Learning from Substitutions in a Two-Helix Minibinder

The target is a PhnB-like domain-containing protein from bacteria.

Target sequence: MIRSPNVTPFLWVSDKALEAAEFYVSLLPDSRIISVEDFGGVTLVVSFELAGHPYVMMQHPTEHRLNESFSIAVRVDGQAEVDRLWDALLEGGKPLACGWLTDRYGICWQITPIQMEDLRKAGTPAQAQAVFEAMTQMIKFDVVALEAAFEAAKEPS

Starting design, a 74-residue minibinder: GLSPAEKAALLAEVDRQKQMLEMIAPVAVIQIKAAEESPDKSEKLKKEKARAEADLEMYKKRYRELSELNAALQ

Predicted complex (target, then binder):
């Protein structure tokens, strides 16, 4: 039997790696700081878990900047959880569209309600299309608005 | 005709492709909004916006086609 590979996203930031990791683990279940290692006062390496998945954030001087080509996608149950994560991550950050935002540390997130999958599976073709198009018009996802788009397309006149 | 197992496999694949469109359409929307918010009116940026708009329209059309296929398979 071949052993499965271990996969760990490795992020390089110029500042605030521990602060960022502590913030993220406070927001998600099954999340914790694993270790914090200082190498010569210039480099700090923070190992942590988000929802049971390992991450490493290295703090070291850099001109590199993260952008929207990398993001962490979170699927959550219900508007209360969408609101909680969106509002917390957006502080000092920038909203993008369709559940995407960039936080104050330069990391991009997608915050998506699992209700969108429920609506996709439940509807007629017209309802599915209405929900998809409503999604493309949103910044922060609004489950009530997605459900309203679904219901408005339910009955032909 | 299709067996029940074959029909179930096709429905799952259709659902998977619809989910993929939900995941990638936001990228086109972000590109359009970024172009609209830029003060740069260069031909390069106009072309990038137009490409993202075309992508979004293609995603909407394909999503509709997949939804219709889903209904036909039921």
């Amino acid at each position: 039997m071949i052993r499965s590979p271990n996969v760990t996203p490795f992020l390089w930031v110029s500042d605030k790696a521990l602060e960022a990791a502590e913030f993220y683990v406070s927001l998600l279940p099954d999340s914790r700081i694993i270790s914090v290692e200082d190498f010569g006062g210039v480099t700090l390496v923070v190992s942590f878990e988000l929802a049971g998945h390992p991450y490493v954030m290295m703090q070291h001087p850099t001109e590199h900047r993260l952008n929207e080509s990398f993001s962490i996608a979170v699927r959550v149950d219900g508007q209360a959880e969408v609101d909680r994560l969106w509002d917390a991550l957006l502080e000092g950050g920038k909203p993008l569209a369709c559940g995407w935002l960039t936080d104050r540390y330069g990391i991009c997130w997608q915050i998506t309600p699992i209700q969108m999958e429920d609506l996709r599976k439940a509807g007629t073709p017209a309802q599915a299309q209405a929900v998809f198009e409503a999604m493309t018009q949103m910044i922060k996802f609004d489950v009530v608005a997605l459900e309203a788009a679904f219901e408005a397309a339910k009955e032909p006149s | 005709g299709l067996s029940p197992a074959e029909k179930a496999a096709l429905l799952a694949e259709v659902d998977r492709q619809k989910q993929m469109l939900e995941m990638i359409a936001p990228v086109a929307v972000i590109q359009i909004k970024a172009a609209e918010e830029s003060p740069d009116k260069s031909e390069k940026l106009k072309k990038e916006k137009a490409r993202a708009e075309a992508d979004l329209e293609m995603y909407k059309k394909r999503y509709r086609e997949l939804s219709e296929l889903n209904a036909a398979l039921q």

Every structure, contact and binding outcome described here is a computational prediction, not a laboratory measurement.

1. The first reference is the starting design, and the first candidate carries E22D. Position 22 lies in helix 1 of the binder, where Glu22 packs against the target's Arg120, Phe132 and Met135 and forms a salt bridge with Arg120. Aspartate keeps the negative charge but has a side chain shorter by one methylene group. By the model, this candidate is far less likely to bind, and the starting design remains the reference. No reliable placement emerges for the variant, so there are no new contacts to read. A plausible reason is lost reach: the shorter side chain may not be able to cover the same target surface while also meeting Arg120.

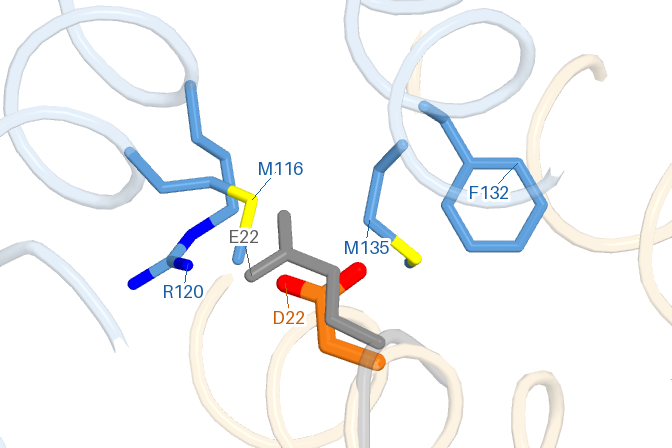
E22D, with the old side chain in gray, the new one in orange and the target's Met116, Arg120, Phe132 and Met135 in blue; the variant is laid onto the earlier design's pose. These views use one predicted model apiece and draw its polar contacts as dashes; the text counts only contacts that most of the models share.

2. The next candidate carries L45T, in helix 2 of the binder. Leu45 has no steady contact with the target, so this substitution exchanges a greasy side chain for a smaller, partly polar one away from the interface. Predicted binding is improved, and L45T is carried forward in the new reference. Thr45 makes no steady target contact either. The contacts therefore do not explain the gain; an indirect effect through the binder's own fold is possible, but nothing here shows it.

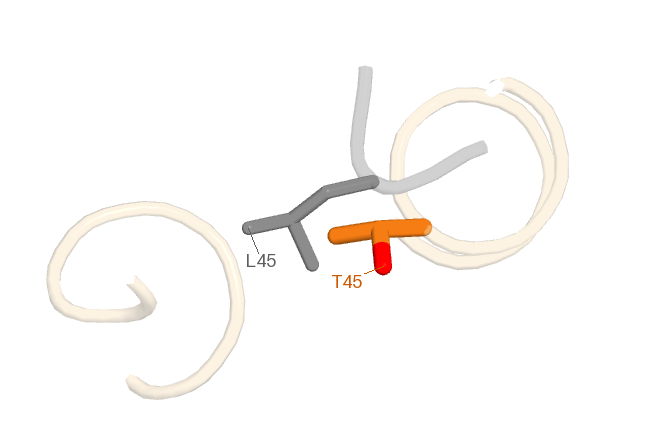
L45T, with no target residue close enough to be drawn.

3. Y59F is tried on the reference that now contains Thr45. Tyr59, in helix 2, sits at the edge of the interface and only grazes the target's Phe132. Phenylalanine keeps the aromatic ring and removes the hydroxyl group. Predicted binding is essentially unchanged, so the reference stays as it was. Phe59 makes the same marginal contact with Phe132, which suggests that the hydroxyl contributes little here.

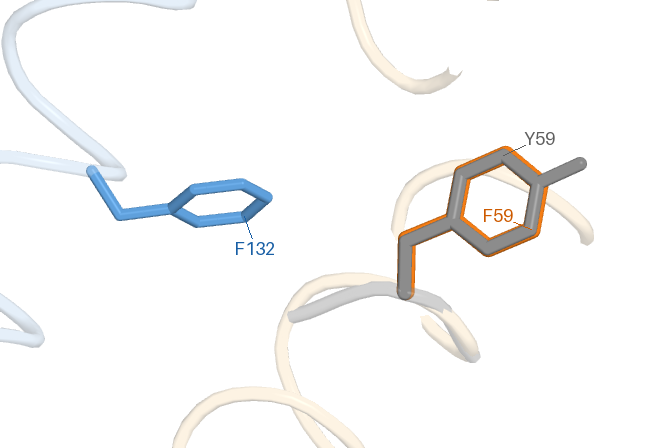
Y59F, shown with the target's Phe132.

4. The candidate with L21Q changes a residue in helix 1 that faces the target. Leu21 packs against Phe132, a hydrophobic side chain meeting an aromatic one. Glutamine is similar in length but carries a polar amide. The candidate underperforms the reference in silico by a large margin and is not adopted. The model offers no dependable pose for it, so the fate of the Phe132 contact cannot be read directly. The likely problem is polarity: an amide is a poor substitute for a hydrophobic side chain against an aromatic ring.

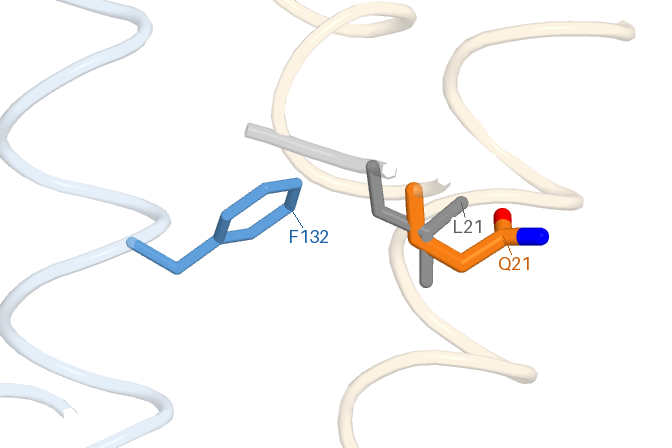
L21Q, shown with the target's Phe132, the variant laid onto the earlier design's pose.

5. R64K tests a charged position in helix 2. Arg64 packs against the target's Gln129 and forms a salt bridge with Glu133, while its backbone hydrogen-bonds to Gln129. Lysine retains the positive charge on a differently shaped side chain. The model rates the candidate about as likely to bind as the reference, which is kept. Lys64 preserves both the packing and the backbone hydrogen bond at Gln129, but the salt bridge with Glu133 is no longer seen. That bridge therefore seems to add little to the prediction.

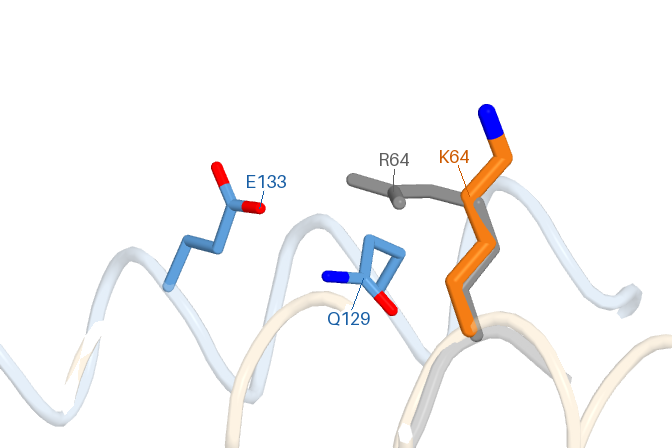
R64K, shown with the target's Gln129 and Glu133.

6. With V29L, a larger hydrophobic side chain replaces a smaller one in helix 1. Val29 packs against the target's Ala97, Cys98 and Thr136. This candidate is much less likely to bind, by the model, and the reference does not change. Leu29 retains only the Thr136 contact. Elsewhere, the binder's Lys33 gains hydrogen bonds to the backbone of Pro95 and Leu96, but Leu21 loses Phe132 and the backbone hydrogen bond from Lys60 to Gln129 disappears. Since hydrophobic character is preserved, the extra size of leucine is the likelier difficulty.

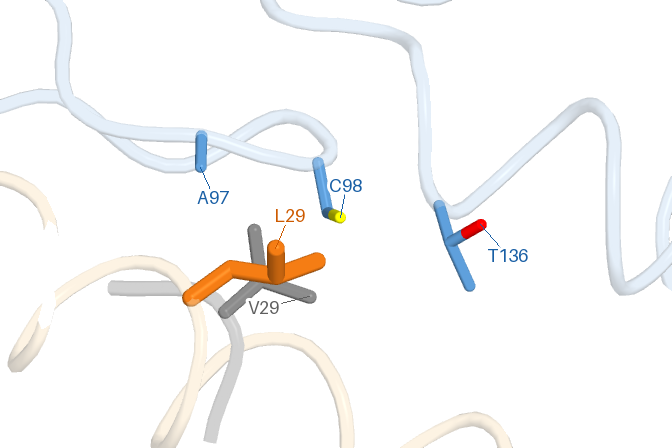
V29L, shown with the target's Ala97, Cys98 and Thr136.

7. Y63F removes another tyrosine hydroxyl, this time well inside the interface. Tyr63, in helix 2, packs against the target's Ala128, Gln129 and Phe132. Predicted binding is about the same as for the reference, which is retained. Phe63 keeps all three contacts and adds one with Arg120, while the binder's Glu22 loses its contact with Met116. The aromatic ring appears to be enough at this position, with no clear need for the hydroxyl.

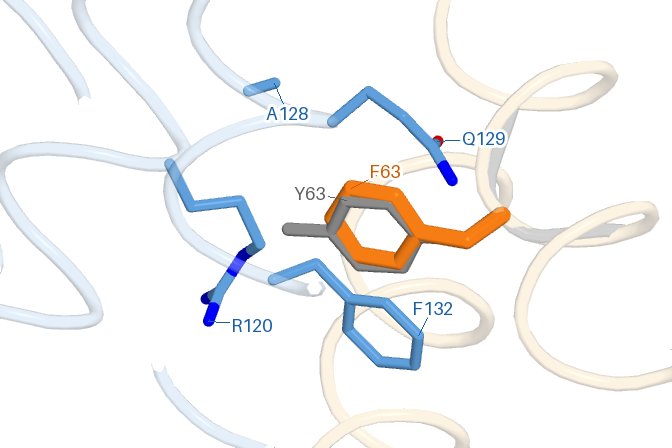
Y63F, shown with the target's Arg120, Ala128, Gln129 and Phe132.

8. The candidate with Q19E introduces a negative charge in helix 1. Gln19 packs against the target's Arg120, so glutamate places an opposite charge near a positive one. The model nevertheless gives a largely unchanged prediction, and the reference stands. Glu19 still packs against Arg120, but no salt bridge appears. A favorable charge nearby is evidently not sufficient by itself; Arg120 already has acidic partners in the binder's helix 1, which may leave little to gain.

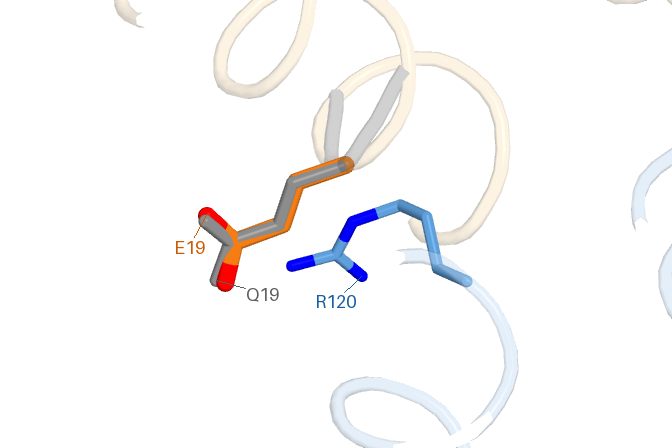
Q19E, shown with the target's Arg120.

9. V29R returns to the position where Val29 packs against Ala97, Cys98 and Thr136 of the target. Arginine is both much longer than valine and positively charged. The candidate underperforms in silico, and the reference is kept. Arg29 still touches Cys98 and Thr136, and its side chain hydrogen-bonds to the backbone of Thr136, but its contact with Ala97 is gone. Lys33 also shifts its contacts, losing Ala97. Valine's small size seems to suit this site, and the new hydrogen bond does not make up for the change.

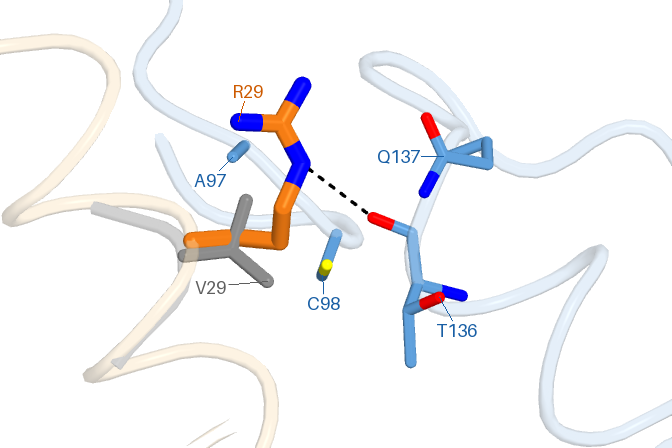
V29R, shown with the target's Ala97, Cys98, Thr136 and Gln137.

10. E22D is now tested on the reference containing Thr45. In this reference, Glu22 packs against the target's Met116, Arg120 and Phe132 and has a salt bridge with Arg120. Predicted binding is again reduced, though less severely than when the same substitution was made in the starting design, and the reference remains in place. This time a pose is available: Asp22 holds the salt bridge but loses the packing. Charge is therefore preserved while coverage is not, in keeping with the idea that aspartate is too short here.

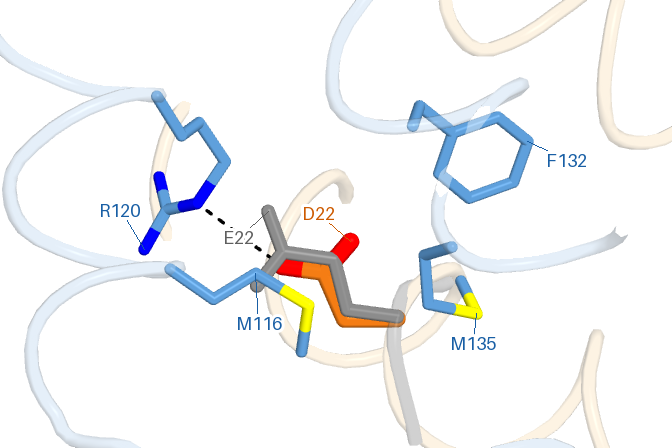
E22D, shown with the target's Met116, Arg120, Phe132 and Met135.

11. E22M approaches the same position from the other side, keeping a long side chain but removing its charge. Glu22 again starts with packing on Met116, Arg120 and Phe132 and a salt bridge with Arg120. The candidate is neither clearly more nor clearly less likely to bind, by the model, so the reference is unchanged. Met22 packs against Met116, Phe132 and Met135, without the salt bridge. Hydrophobic packing from a longer side chain may offset the lost charge pairing.

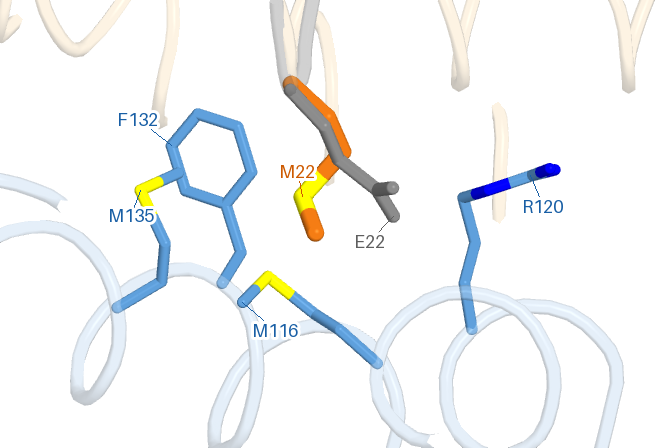
E22M, shown with the target's Met116, Arg120, Phe132 and Met135.

12. K18R exchanges one positively charged residue for another in helix 1. Lys18 packs against the target's Arg120, itself positively charged. The candidate outperforms the reference in silico, and K18R joins L45T in the new reference. Arg18 still packs against Arg120, with the like charges close together. Around it, the binder's Tyr63 gains a contact with Arg120 while Gln19 loses one, and Asp15 comes near the like-charged Glu117. These mixed changes do not clearly account for the improvement, which is best left unexplained.

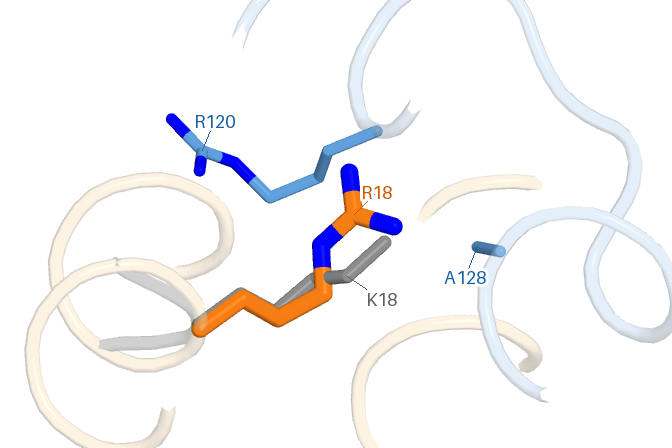
K18R, shown with the target's Arg120 and Ala128.

13. The candidate with E48L is built on the reference carrying both Arg18 and Thr45. Glu48, in helix 2, has no steady contact with the target, and leucine replaces its charge with a hydrophobic side chain. Predicted binding is unchanged to any meaningful degree, and the reference is retained. Leu48 makes no steady target contact either, consistent with a position that has little direct role in the interface.

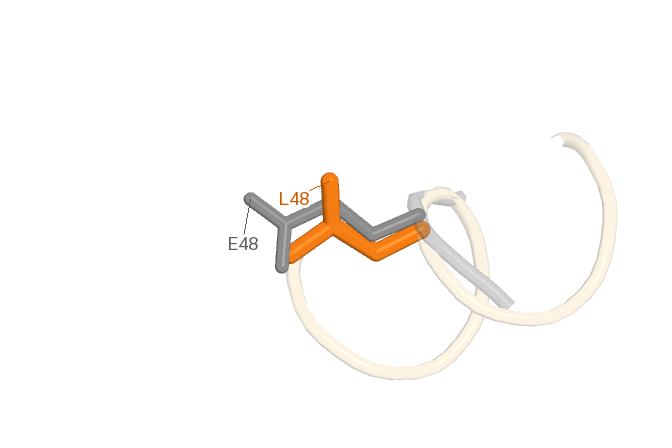
E48L, with no target residue close enough to be drawn.

14. R64K is repeated now that Arg18 is present. As before, Arg64 packs against the target's Gln129, forms a salt bridge with Glu133 and hydrogen-bonds to Gln129 through its backbone. The candidate performs on a par with the reference, which stays. Lys64 keeps the packing and the backbone hydrogen bond but not the salt bridge. The earlier inference holds in this background too: the bridge to Glu133 appears dispensable.

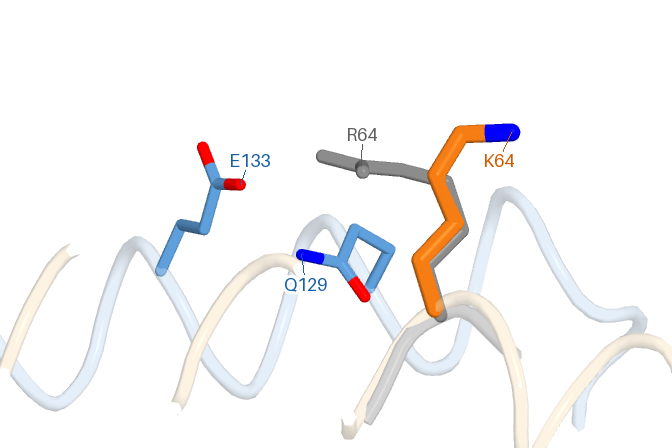
R64K, shown with the target's Gln129 and Glu133.

15. Y59F is likewise repeated in the updated reference. Tyr59 has only a fringe contact with the target's Phe132, and the substitution again removes just its hydroxyl. The model sees little difference in binding, and the reference is not replaced. Phe59 has the same slight contact, so the hydroxyl again looks unimportant.

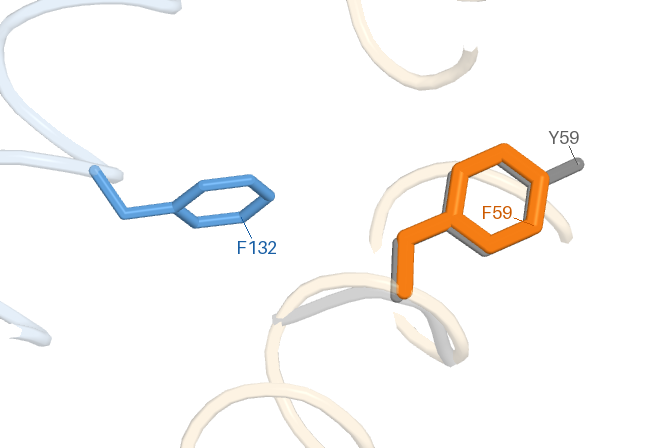
Y59F, shown with the target's Phe132.

16. S67N enlarges a small polar residue in helix 2. Ser67 packs against the target's Pro125, and asparagine brings an amide able to form additional hydrogen bonds. Even so, predicted binding stays about level, and the reference is kept. Asn67 still packs against Pro125 and gains hydrogen bonds to that residue's backbone and to Gln129. Meanwhile, the binder's Tyr63 loses Arg120 and Glu68 loses Pro125. The new polar contacts may simply be balanced by these losses.

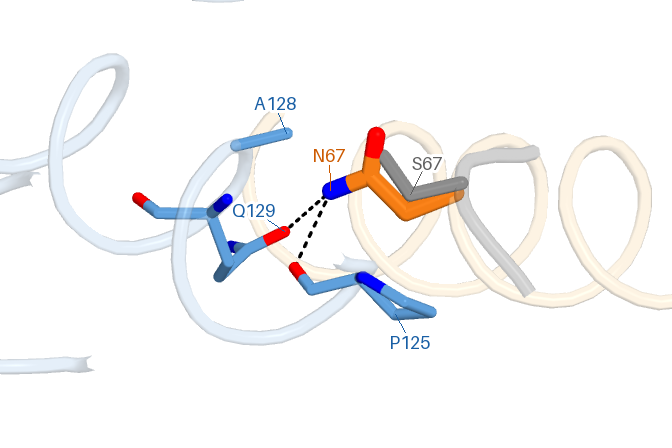
S67N, shown with the target's Pro125, Ala128 and Gln129.

17. K60F replaces a charged side chain in helix 2 with an aromatic one. Lys60 packs against the target's Phe132 and Glu133, and its backbone hydrogen-bonds to Gln129. The candidate matches the reference in silico without surpassing it, so the reference stands. Phe60 keeps all of these contacts and adds packing on Thr136. The lysine's charge does not seem essential, but the added aromatic contact brings no clear predicted benefit.

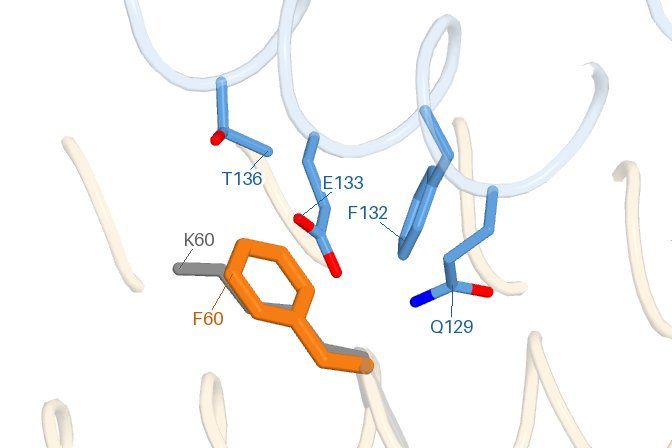
K60F, shown with the target's Gln129, Phe132, Glu133 and Thr136.

The best design overall is the one reached with K18R, which differs from the starting design by K18R + L45T and is predicted to bind better than it.

Final design: GLSPAEKAALLAEVDRQRQMLEMIAPVAVIQIKAAEESPDKSEKTKKEKARAEADLEMYKKRYRELSELNAALQ

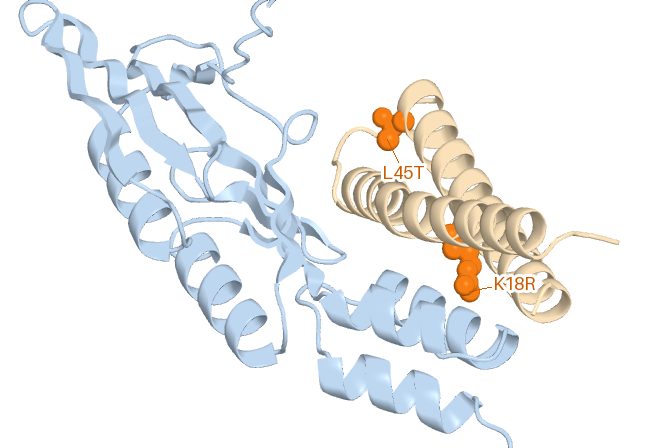
The whole final complex, with the target in pale blue, the binder in pale orange and the side chains that differ from the start as orange spheres.

What this target wants from a binder

The predictions favor two helices that share the work. Helix 1 covers the target's Arg120 and Phe132 and reaches toward Cys98 and Trp100; helix 2 lies along Pro125, Gln129, Phe132 and Glu133.

The clearest demands are in helix 1. Position 21 favors a hydrophobic side chain against Phe132, and glutamine there is strongly disfavored. Position 22 favors length: glutamate and methionine are predicted to perform alike, while the shorter aspartate does worse in both backgrounds, even where its salt bridge survives. Position 29 favors compact valine, since both leucine and arginine lose the contact with Ala97 and reduce predicted binding. Arginine is preferred to lysine at position 18, although the contacts do not say why.

Helix 2 is more tolerant. Position 63 accepts tyrosine or phenylalanine, so an aromatic ring is a sound choice, though no other type was tested. Position 64 accepts arginine or lysine, position 60 lysine or phenylalanine, and position 67 serine or asparagine. Threonine at position 45 is favored over leucine without touching the target, a reminder that influential positions can lie outside the interface.

Pro26, Val27 and Ile30 of the binder also pack around Cys98 and Trp100, but they were never varied, so their importance remains an expectation. The main things to avoid are a polar replacement at position 21, a shortened side chain at position 22 and added bulk at position 29. Nor should an extra hydrogen bond or salt bridge be assumed to help: here, several came or went with little predicted effect.